User: The target is a helicase ATP-binding domain-containing protein from Mesangiospermae.

Target sequence: MAAMGPLGDSYALRCVSDLPPPFRPVFGFRYFNSLQSECFPVCFLSDVNMVVSAPTGSGKTVLFELCILRLLSRFLTTDWRFNLLKGTQKTIYIAPMKALVQEKMRDWKVKLGSLGINCLEMTGDSEFFNKKAIHDSDLILTTPEPAEVRFYEPSWSKGWRIGFLQ

Starting binder: RRRRRRRVVVLLELPDDDDGDSVKLKPAFEFEVDDDDDDDDDEFFVALIADAIELYRELLRRFR

Predicted starting complex, target first:
Amino acid sequence: MAAMGPLGDSYALRCVSDLPPPFRPVFGFRYFNSLQSECFPVCFLSDVNMVVSAPTGSGKTVLFELCILRLLSRFLTTDWRFNLLKGTQKTIYIAPMKALVQEKMRDWKVKLGSLGINCLEMTGDSEFFNKKAIHDSDLILTTPEPAEVRFYEPSWSKGWRIGFLQ
Amino acid sequence: RRRRRRRVVVLLELPDDDDGDSVKLKPAFEFEVDDDDDDDDDEFFVALIADAIELYRELLRRFR
């Protein structure tokens, strides 16, 4: 719910109806909270990298969901139909604990499944990841423990991540 | 030679173990991939996942 003061728009919350129609069912509420509303332009209306610091329970998961929807918005047609083109996008979600990954997997499998998004949980229990499963997934959820990462040749990472670490 | 654009978003959820504040990143990347070998996509995504995990490990050191 938005509150309007005499000077207007500093209290306005973003409505879920500000999203393109196919994305609105992802959220079971009508209004984003104040943090989510403040971050909405960066998360959904831009590709700018962002860092958010906010307390547990502040609704930060919605920010991740807005970022995912931003990526998927490229598959909207001019008449607001959503036609997911497999193999042209990927989201990688990394969390510190397997339990958190499993929680997100349960939630996002339902929330995003209606958009045709295939989720894959990679929690590092096996040395062999099914490369076909990775290729066929749209959203990969993992932790930093998969053992094969330790042996990966660093020259590939140089091409896209060095500036990010600085 | 034909190149396809791929778009990748990396979402990093850092621990909330410092009593309230946590850091989340949304890097968005676009990559061009050579389209002359279907198996290249599998290698590309595995390498991308490995790089994202290494980035996450580096960030954990920074925020500890």
């Amino acid at each position: 719910m938005a509150a309007m003061g005499p000077l207007g728009d500093s209290y306005a919350l973003r409505c879920v109806s500000d999203l393109p129609p196919p994305f609105r069912p992802v959220f079971g509420f009508r209004y984003f909270n104040s943090l989510q509303s403040e971050c909405f332009p960066v998360c959904f209306l831009s590709d700018v990298n962002m860092v958010v610091s906010a307390p547990t329970g502040s609704g930060k998961t919605v920010l991740f969901e807005l970022c995912i929807l931003r990526l998927l918005s490229r598959f909207l047609t001019t008449d607001w139909r959503f036609n997911l083109l497999k193999g042209t996008q990927k989201t990688i979600y990394i969390a510190p604990m397997k339990a958190l990954v499993q929680e997100k997997m349960r939630d996002w499998k339902v929330k995003l499944g209606s958009l045709g998004i295939n989720c894959l949980e990679m929690t590092g229990d096996s040395e062999f990841f099914n490369k076909k499963a990775i290729h066929d997934s749209d959203l990969i959820l993992t932790t930093p423990e998969p053992a094969e990462v330790r042996f990966y040749e660093p020259s590939w990472s140089k091409g896209w991540r060095i500036g990010f670490l600085q | 030679r034909r190149r396809r654009r791929r778009r990748v978003v990396v979402l990093l959820e850092l621990p909330d173990d410092d009593d309230g504040d946590s850091v989340k990143l949304k890097p968005a990347f676009e990559f061009e991939v050579d389209d002359d070998d279907d198996d290249d996509d599998d290698e590309f995504f595995v390498a991308l996942i490995a790089d994202a995990i290494e980035l996450y490990r580096e960030l954990l050191r920074r925020f500890r």

Expert: Every structure and every effect on binding discussed here is a computed prediction, not a measurement.

User: The first round is Leu11Ala/Leu12Met/Glu58Asp. Binder Leu11 packs against target Phe64, Ile68, Thr91 and Tyr93, Leu12 meets Ile94, and Glu58 has no steady partner. What happens?

Expert: The variant underperforms in silico, so the starting design remains the template. Ala11 keeps its backbone hydrogen bonds but no longer reaches target Ile68 or Thr91, while Met12 still meets Ile94. An underfilled hydrophobic patch is the likeliest cost, though the substitutions are not tested separately.

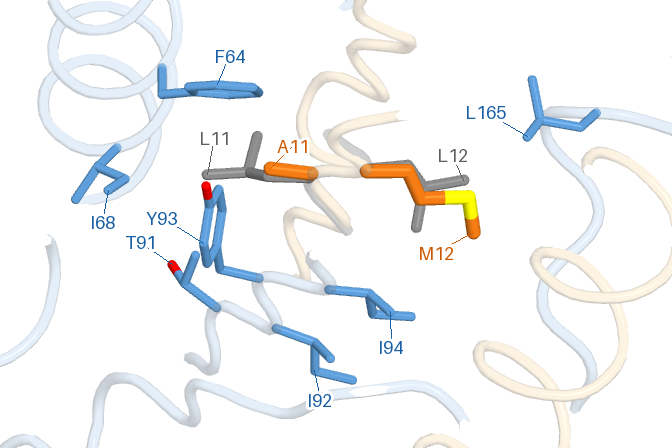
Leu11Ala/Leu12Met near target Phe64, Ile68 and Ile94, with old side chains gray, new ones orange and target residues blue. Only one of the repeated predictions is pictured each time, with dashes for its possible hydrogen bonds; a bond that most other predictions lack is treated as absent in the text.

User: What about Val9Leu/Pro27Val/Glu30Asn? Binder Val9 rests on target Leu71, Pro27 grazes Asn49, and Glu30 holds nothing consistently.

Expert: This outperforms the template in silico and takes its place. Leu9 reaches target Cys67, Ile68 and Thr91, Val27 meets Val51, and Asn30 hydrogen-bonds to the backbone of Asp47. Fuller packing may help, as may replacing proline with a residue better suited to a strand, but the credit is shared.

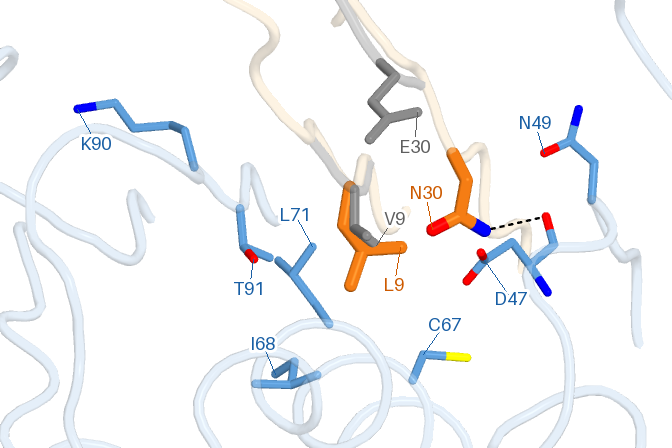
Val9Leu and Glu30Asn with target Asp47, Asn49, Cys67, Ile68 and Thr91.

User: In the binder's helix, Leu48 touches target Ile92 and Trp156, Leu55 touches Trp160, and Arg57 hydrogen-bonds to the Pro144 backbone. How does Leu48Asn/Leu55Val/Arg57Ile fare?

Expert: It underperforms in silico and is dropped. Val55 still meets target Trp160, but Asn48 only brushes its neighbours, and Ile57, whose side chain cannot hydrogen-bond, loses contact. That lost bond may matter, as may valine's weaker preference for helices.

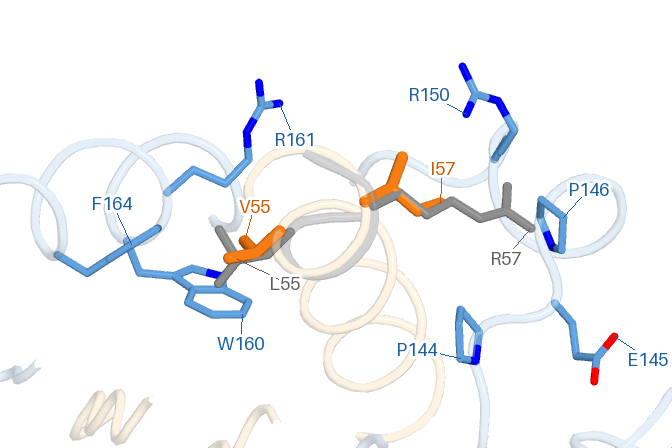
Arg57Ile and Leu55Val near target Pro144 and Trp160.

User: Next is Leu25Asn/Glu43Asp/Leu48Met. Binder Leu25 lies on target Ser53, Glu43 hydrogen-bonds to Tyr152, and Leu48 sits against Ile92 and Trp156.

Expert: The result is a tie in silico, leaving the template unchanged. Asn25 hydrogen-bonds to target Ser53, Asp43 forms a salt bridge with Lys131, and Met48 shifts to Trp160. These look like exchanges of comparable contacts.

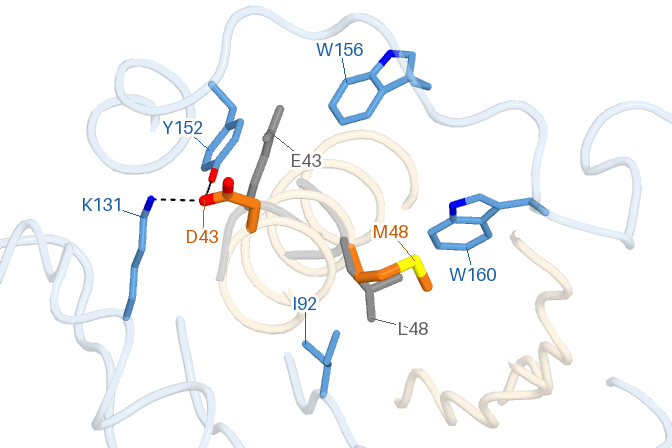
Leu48Met and Glu43Asp with target Ile92, Lys131, Tyr152, Trp156 and Trp160.

User: And Leu11Ile/Leu48Arg? Binder Leu11 occupies the patch around target Phe64 and Ile68, and Leu48 has Ile92 and Trp156.

Expert: It matches the template in silico and is not kept. Ile11 preserves all of leucine's partners, unlike alanine, suggesting that hydrophobic bulk counts more than exact shape. Arg48 retains target Trp156, so the contact with Ile92 seems dispensable.

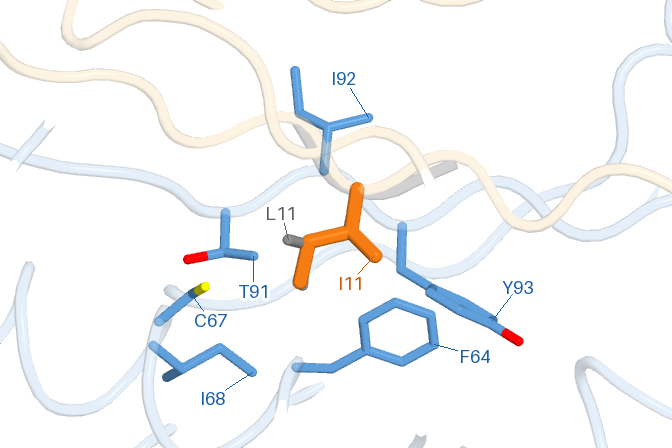
Leu11Ile among target Phe64, Ile68, Thr91 and Tyr93.

User: Consider Ala28Lys/Phe45Trp/Leu48Ala. Binder Ala28 pairs its backbone with target Met50, Phe45 touches Lys90 and His135, and Leu48 again contacts Ile92 and Trp156.

Expert: Together they outperform the template in silico, and all are carried forward. Lys28 hydrogen-bonds to the backbones of target Val42, Cys43 and Ser46, Trp45 spreads over Thr88, Gln89 and Lys90, and Ala48 keeps Trp156. Lysine's amine suits backbone carbonyls and tryptophan offers a broad face, though neither can be credited alone.

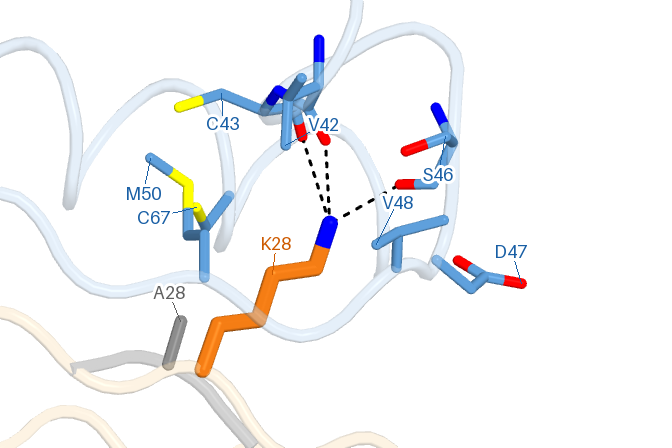
Ala28Lys with target Val42, Cys43, Ser46, Met50 and Cys67.

User: What does Val10Ile/Asp18Arg do? Binder Val10 contacts target Trp160, while Asp18 sits in a loop without a stable partner.

Expert: Performance in silico is about the same, so the template stays. Ile10 merely skims target Ile92, and Arg18 finds no partner either. The charge reversal probably matters little because it lies outside the interface.

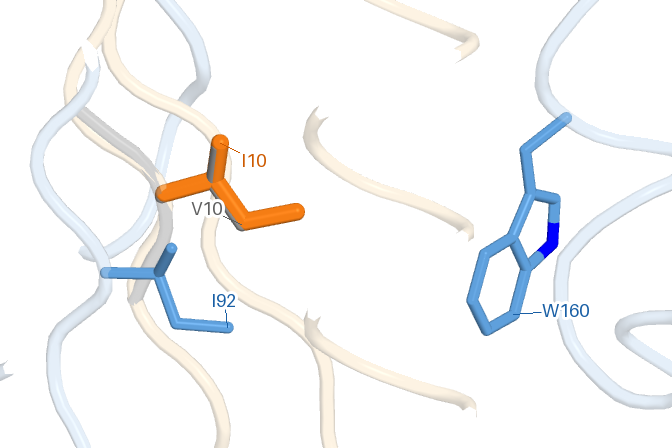
Val10Ile near target Ile92 and Trp160.

User: Now Lys24Phe/Lys26Gln/Asp42Trp. Binder Lys24 lightly touches the target around Val52 and Lys60, Lys26 pairs with Val52 and lies on Phe64, and Asp42 meets Lys131 and His135.

Expert: This comes out level in silico and is set aside. Phe24 takes over the pairing with target Val52 and covers Leu63 and Phe64, Gln26 moves to Met50, and Trp42 meets Lys131 and Ile134. The binder strand apparently slides along its partner, trading one set of contacts for another.

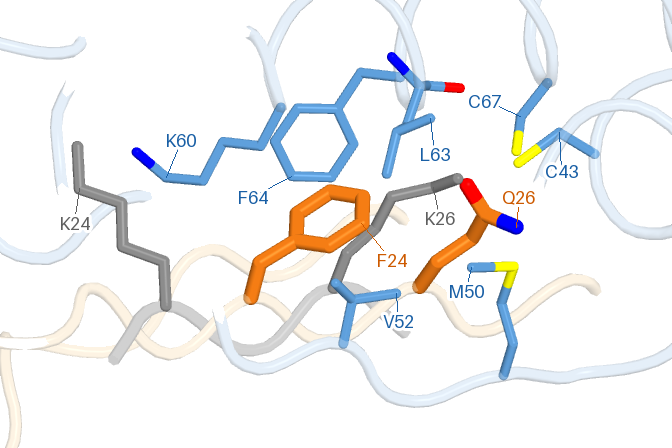
Lys26Gln and Lys24Phe with target Met50, Val52, Leu63, Phe64 and Cys67.

User: How about Arg6Tyr/Lys26Leu? Binder Arg6 hardly reaches target Thr88, and Lys26 has Val52 and Phe64.

Expert: Neither design pulls ahead in silico, and the template holds. Tyr6 settles on target Thr88, while Leu26 keeps the backbone pairing and Phe64 and adds Leu63. Leucine presumably stands in for the hydrocarbon part of lysine.

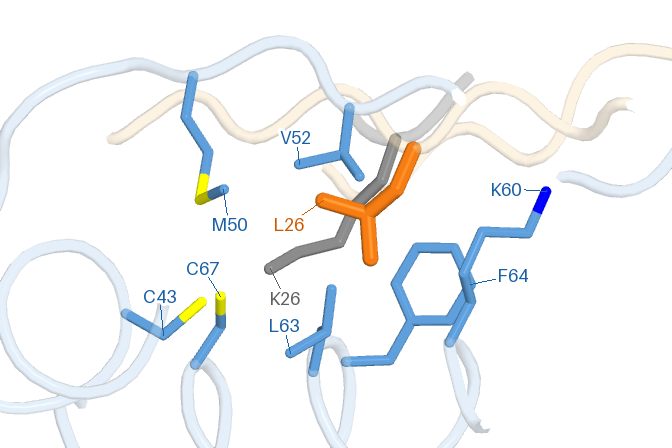
Lys26Leu with target Val52, Leu63 and Phe64.

User: The next round is Ala50Gly/Ile53Pro/Leu59Tyr. Binder Ala50 grazes target Val149, Ile53 packs against Pro144 and Val149, and Leu59 touches Phe164.

Expert: It underperforms by a large margin in silico and is discarded. Pro53 still meets target Pro144, but Gly50 and Tyr59 make only faint contact, and binder Asp51, Ala52 and Arg62 lose Trp160, Ile92 and Leu165, respectively. Proline breaks a helix's hydrogen bonding and glycine loosens it, so a disturbed helix is a plausible cause.

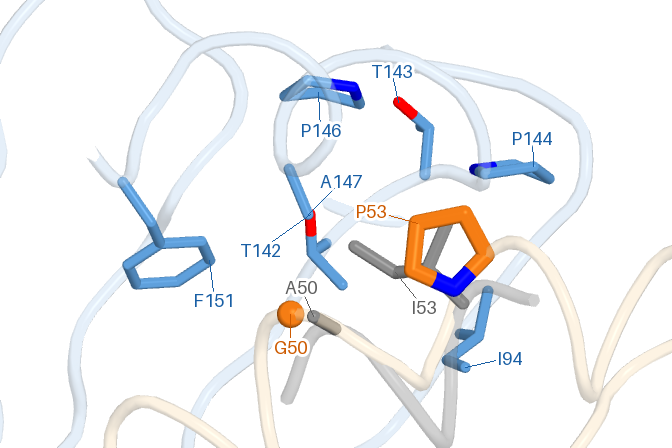
Ile53Pro and Ala50Gly near target Pro144, Ala147 and Phe151.

User: What of Lys24Met/Ile49Met/Arg57Tyr? Binder Lys24 sits loosely near target Val52, Ile49 contacts Ile92, Ile134 and Ile140, and Arg57 bonds to the Pro144 backbone.

Expert: The variant draws even in silico and is not adopted. Met24 pairs with target Val52 and packs against Phe64, Met49 keeps Ile92 and Ile140 while swapping Ile134 for Met122, and Tyr57 retains the bond to Pro144. Preserving hydrophobic packing at 49 and a hydrogen-bond donor at 57 may be enough.

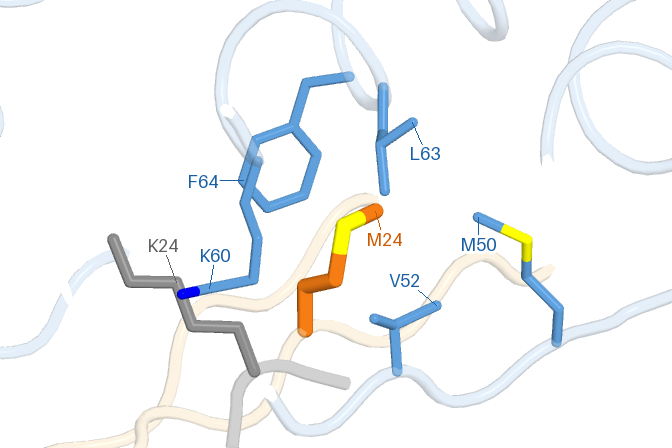
Lys24Met, with the old binder laid onto the new pose, near target Met50, Val52 and Phe64.

User: And Arg6Lys/Asn30Ile? Binder Arg6 just brushes target Thr88, while Asn30 hydrogen-bonds to Asp47 and Asn49.

Expert: No real difference emerges in silico, so the template continues. Lys6 remains peripheral and Ile30 has no lasting contact. Asn30's bonds therefore seem to contribute little, although a new salt bridge between binder Glu13 and target Lys104 could mask their loss.

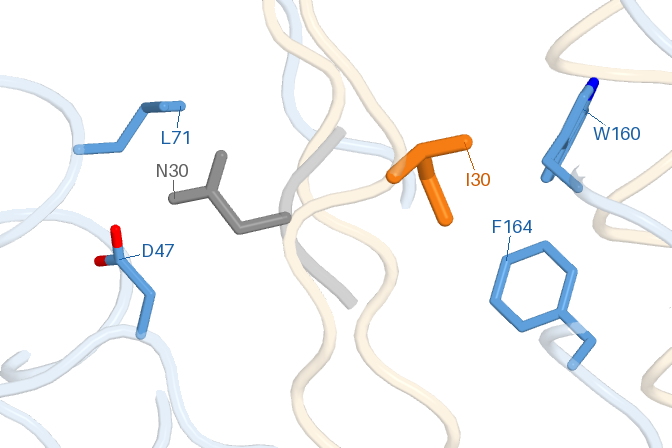
Asn30Ile with target Asp47, Leu71 and Trp160.

User: Take Arg7Asn/Glu13Asn/Val46Glu. Binder Arg7 lies against target Leu71 and the similarly charged Arg74, Glu13 hydrogen-bonds to Tyr93, and Val46 touches Tyr152.

Expert: It is on a par with the template in silico and goes no further. Asn7 hydrogen-bonds to target Arg74, Asn13 keeps the bond to Tyr93, and Glu46 meets Lys131, Phe151 and Tyr152. Position 13 seems not to need a charge, and removing the repulsion at 7 brings no net gain in this combination.

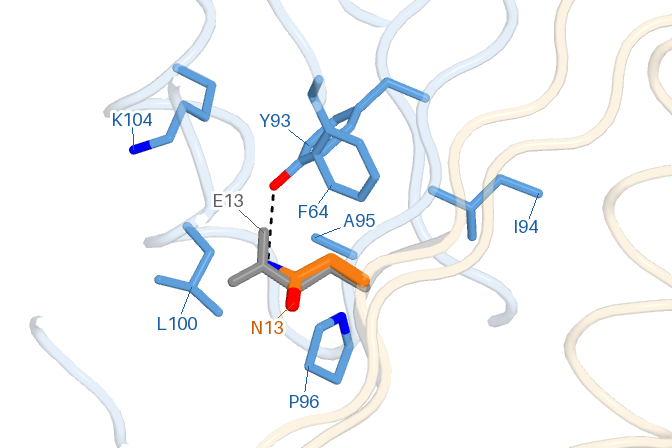
Glu13Asn with target Tyr93, Ile94, Ala95 and Lys104.

User: What happens with Lys26Leu/Val46Pro? Binder Lys26 contacts target Val52 and Phe64, and Val46 rests on Tyr152.

Expert: The two designs tie in silico, and the template is retained. Leu26 again preserves the pairing and packing, while Pro46 only skims target Ile134 and Tyr152. Proline may be tolerated here because it sits nearer the start of the helix than position 53.

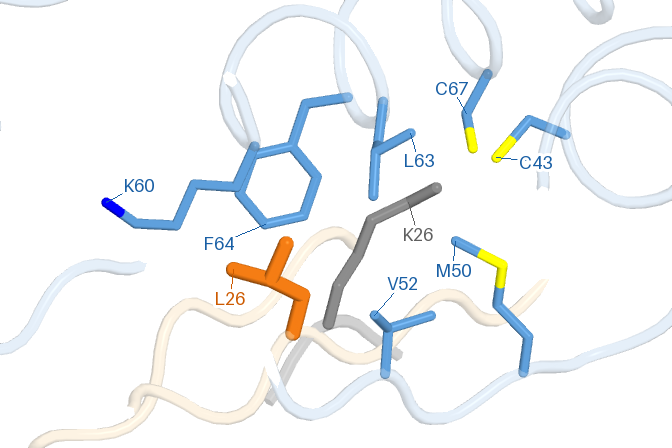
Lys26Leu beside target Val52, Lys60 and Phe64.

User: Next comes Leu9Gln/Phe31Glu/Asp51Asn. Binder Leu9 packs among target Cys67, Ile68, Leu71 and Thr91, Phe31 touches Trp160, and Asp51 meets Ser157 and Trp160.

Expert: In silico it performs about as well as the template, which stays. Gln9 keeps most of the packing and hydrogen-bonds to target Thr91 and the Cys67 backbone. Glu31 loses Trp160, but Asn51 retains it. Glutamine's length and satisfied polar groups may explain why it fits a largely hydrophobic site.

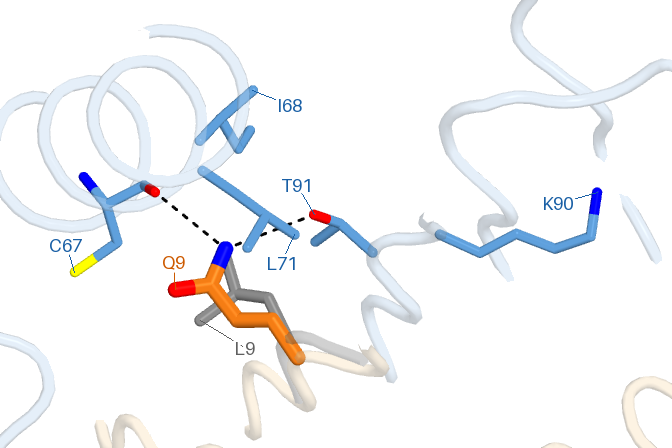
Leu9Gln among target Cys67, Ile68, Leu71 and Thr91.

User: How does Val8Ile/Val27Leu/Lys28Gly do? Binder Val8 touches target Ile92, Val27 touches Phe164, and Lys28 bonds to the backbones of Val42, Cys43, Ser46 and Met50.

Expert: It holds level in silico and is not carried forward. Ile8 keeps target Ile92, Leu27 adds Asn49, and Gly28 has only a backbone bond to Asn49. The strand shifts, which may compensate, so Lys28's hydrogen bonds do not appear essential.

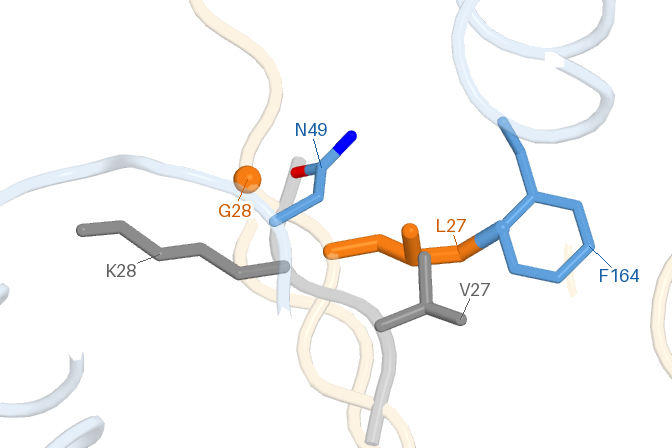
Lys28Gly and Val27Leu, with the old binder laid onto the new pose, near target Asn49 and Phe164.

User: And Leu55Ala/Arg57His/Arg62Asn? Binder Leu55 grazes target Phe164, Arg57 bonds to the Pro144 backbone, and Arg62 leans on Leu165.

Expert: The outcome in silico is essentially unchanged, as is the template. Ala55 meets target Phe164, Asn62 loses contact, and His57 keeps the bond to Pro144. Histidine, like tyrosine and unlike isoleucine, has a side-chain donor, which supports a role for that bond.

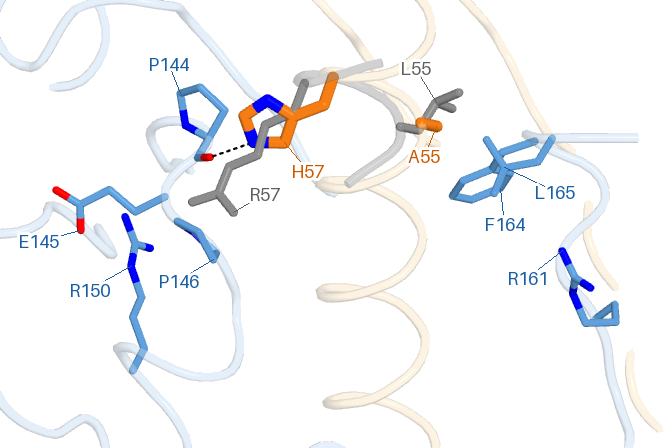
Arg57His and Leu55Ala with target Pro144 and Phe164.

User: What about Leu25Phe/Glu43Asp/Glu54Gln? Binder Leu25 lies on target Ser53, Glu43 meets Tyr152, and Glu54 scarcely touches Arg161.

Expert: This also matches the template in silico without replacing it. Phe25 adds target Phe164, Asp43 forms a salt bridge with Lys131, and Gln54 stays marginal. Binder Phe29 loses Phe164 meanwhile, so the gains may simply be offset.

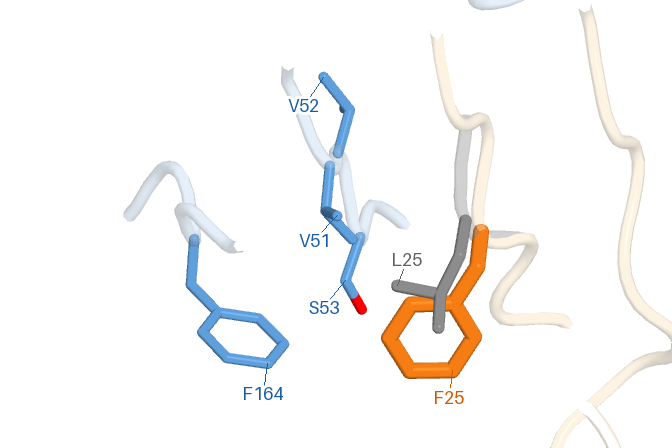
Leu25Phe with target Val51, Ser53 and Phe164.

User: Then there is Arg7Phe/Val27Phe. Binder Arg7 packs against target Leu71 and Arg74, close to the latter's positive charge, and Val27 touches Phe164.

Expert: The pair outperforms the template in silico and becomes the new one. Phe7 keeps the packing and backbone bonds without the charge, and Phe27 meets target Asn49 as its strand shifts. An aromatic ring suits both leucine and arginine neighbours, which might explain why this variant gains where the one with Asn7 does not. Still, Phe27 may contribute, and binder Arg5 now approaches target Arg74.

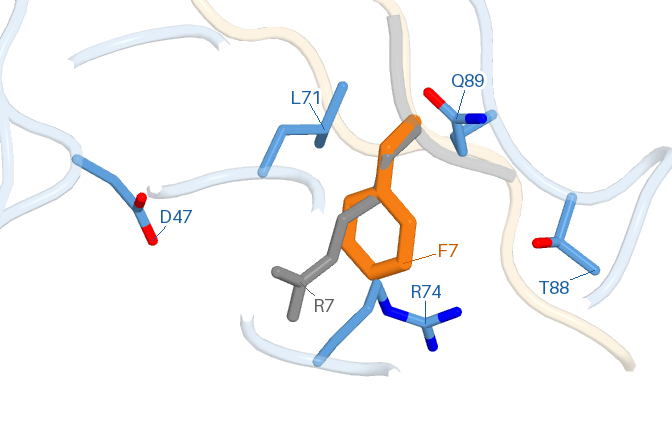
Arg7Phe with target Leu71, Arg74 and Thr88.

User: Which design is best overall, and what does this target want?

Expert: The best is that last template: RRRRRRFVLVLLELPDDDDGDSVKLKFKFNFEVDDDDDDDDDEFWVAAIADAIELYRELLRRFR

It carries Arg7Phe/Val9Leu/Pro27Phe/Ala28Lys/Glu30Asn/Phe45Trp/Leu48Ala, far outperforms the starting design in silico, and has a confidently predicted interface.

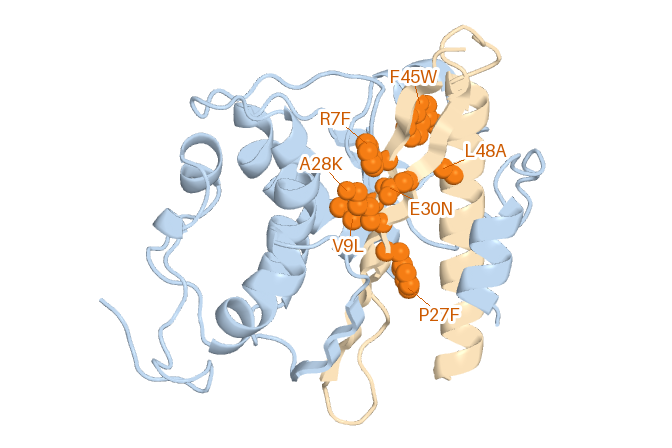
The whole final complex, with the target pale blue, the binder pale orange and side chains that differ from the start as orange spheres.

The predictions favor two binder strands that pair with the target's backbone, supported by an intact helix. The first strand runs along target Thr88 to Ile94. It does best with an aromatic residue at binder position 7, a long side chain such as leucine or glutamine at 9, leucine or isoleucine at 11, and a hydrogen-bonding residue at 13 for target Tyr93. The second strand follows target Met50 to Ala54, shifts readily and accepts varied side chains, with Phe27 and Lys28 in the best design.

In the helix, the predictions favor tryptophan at binder position 45 against target Thr88 to Lys90, hydrophobic residues at 49 and 53 for target Ile92, Ile140 and Pro144, and a donor at 57 for the Pro144 backbone. Alanine suffices at 48. Because every round combines substitutions, these preferences are inferences, as are the things to avoid: shrinking position 11, losing the donor at 57, and putting proline or glycine in the middle of the helix.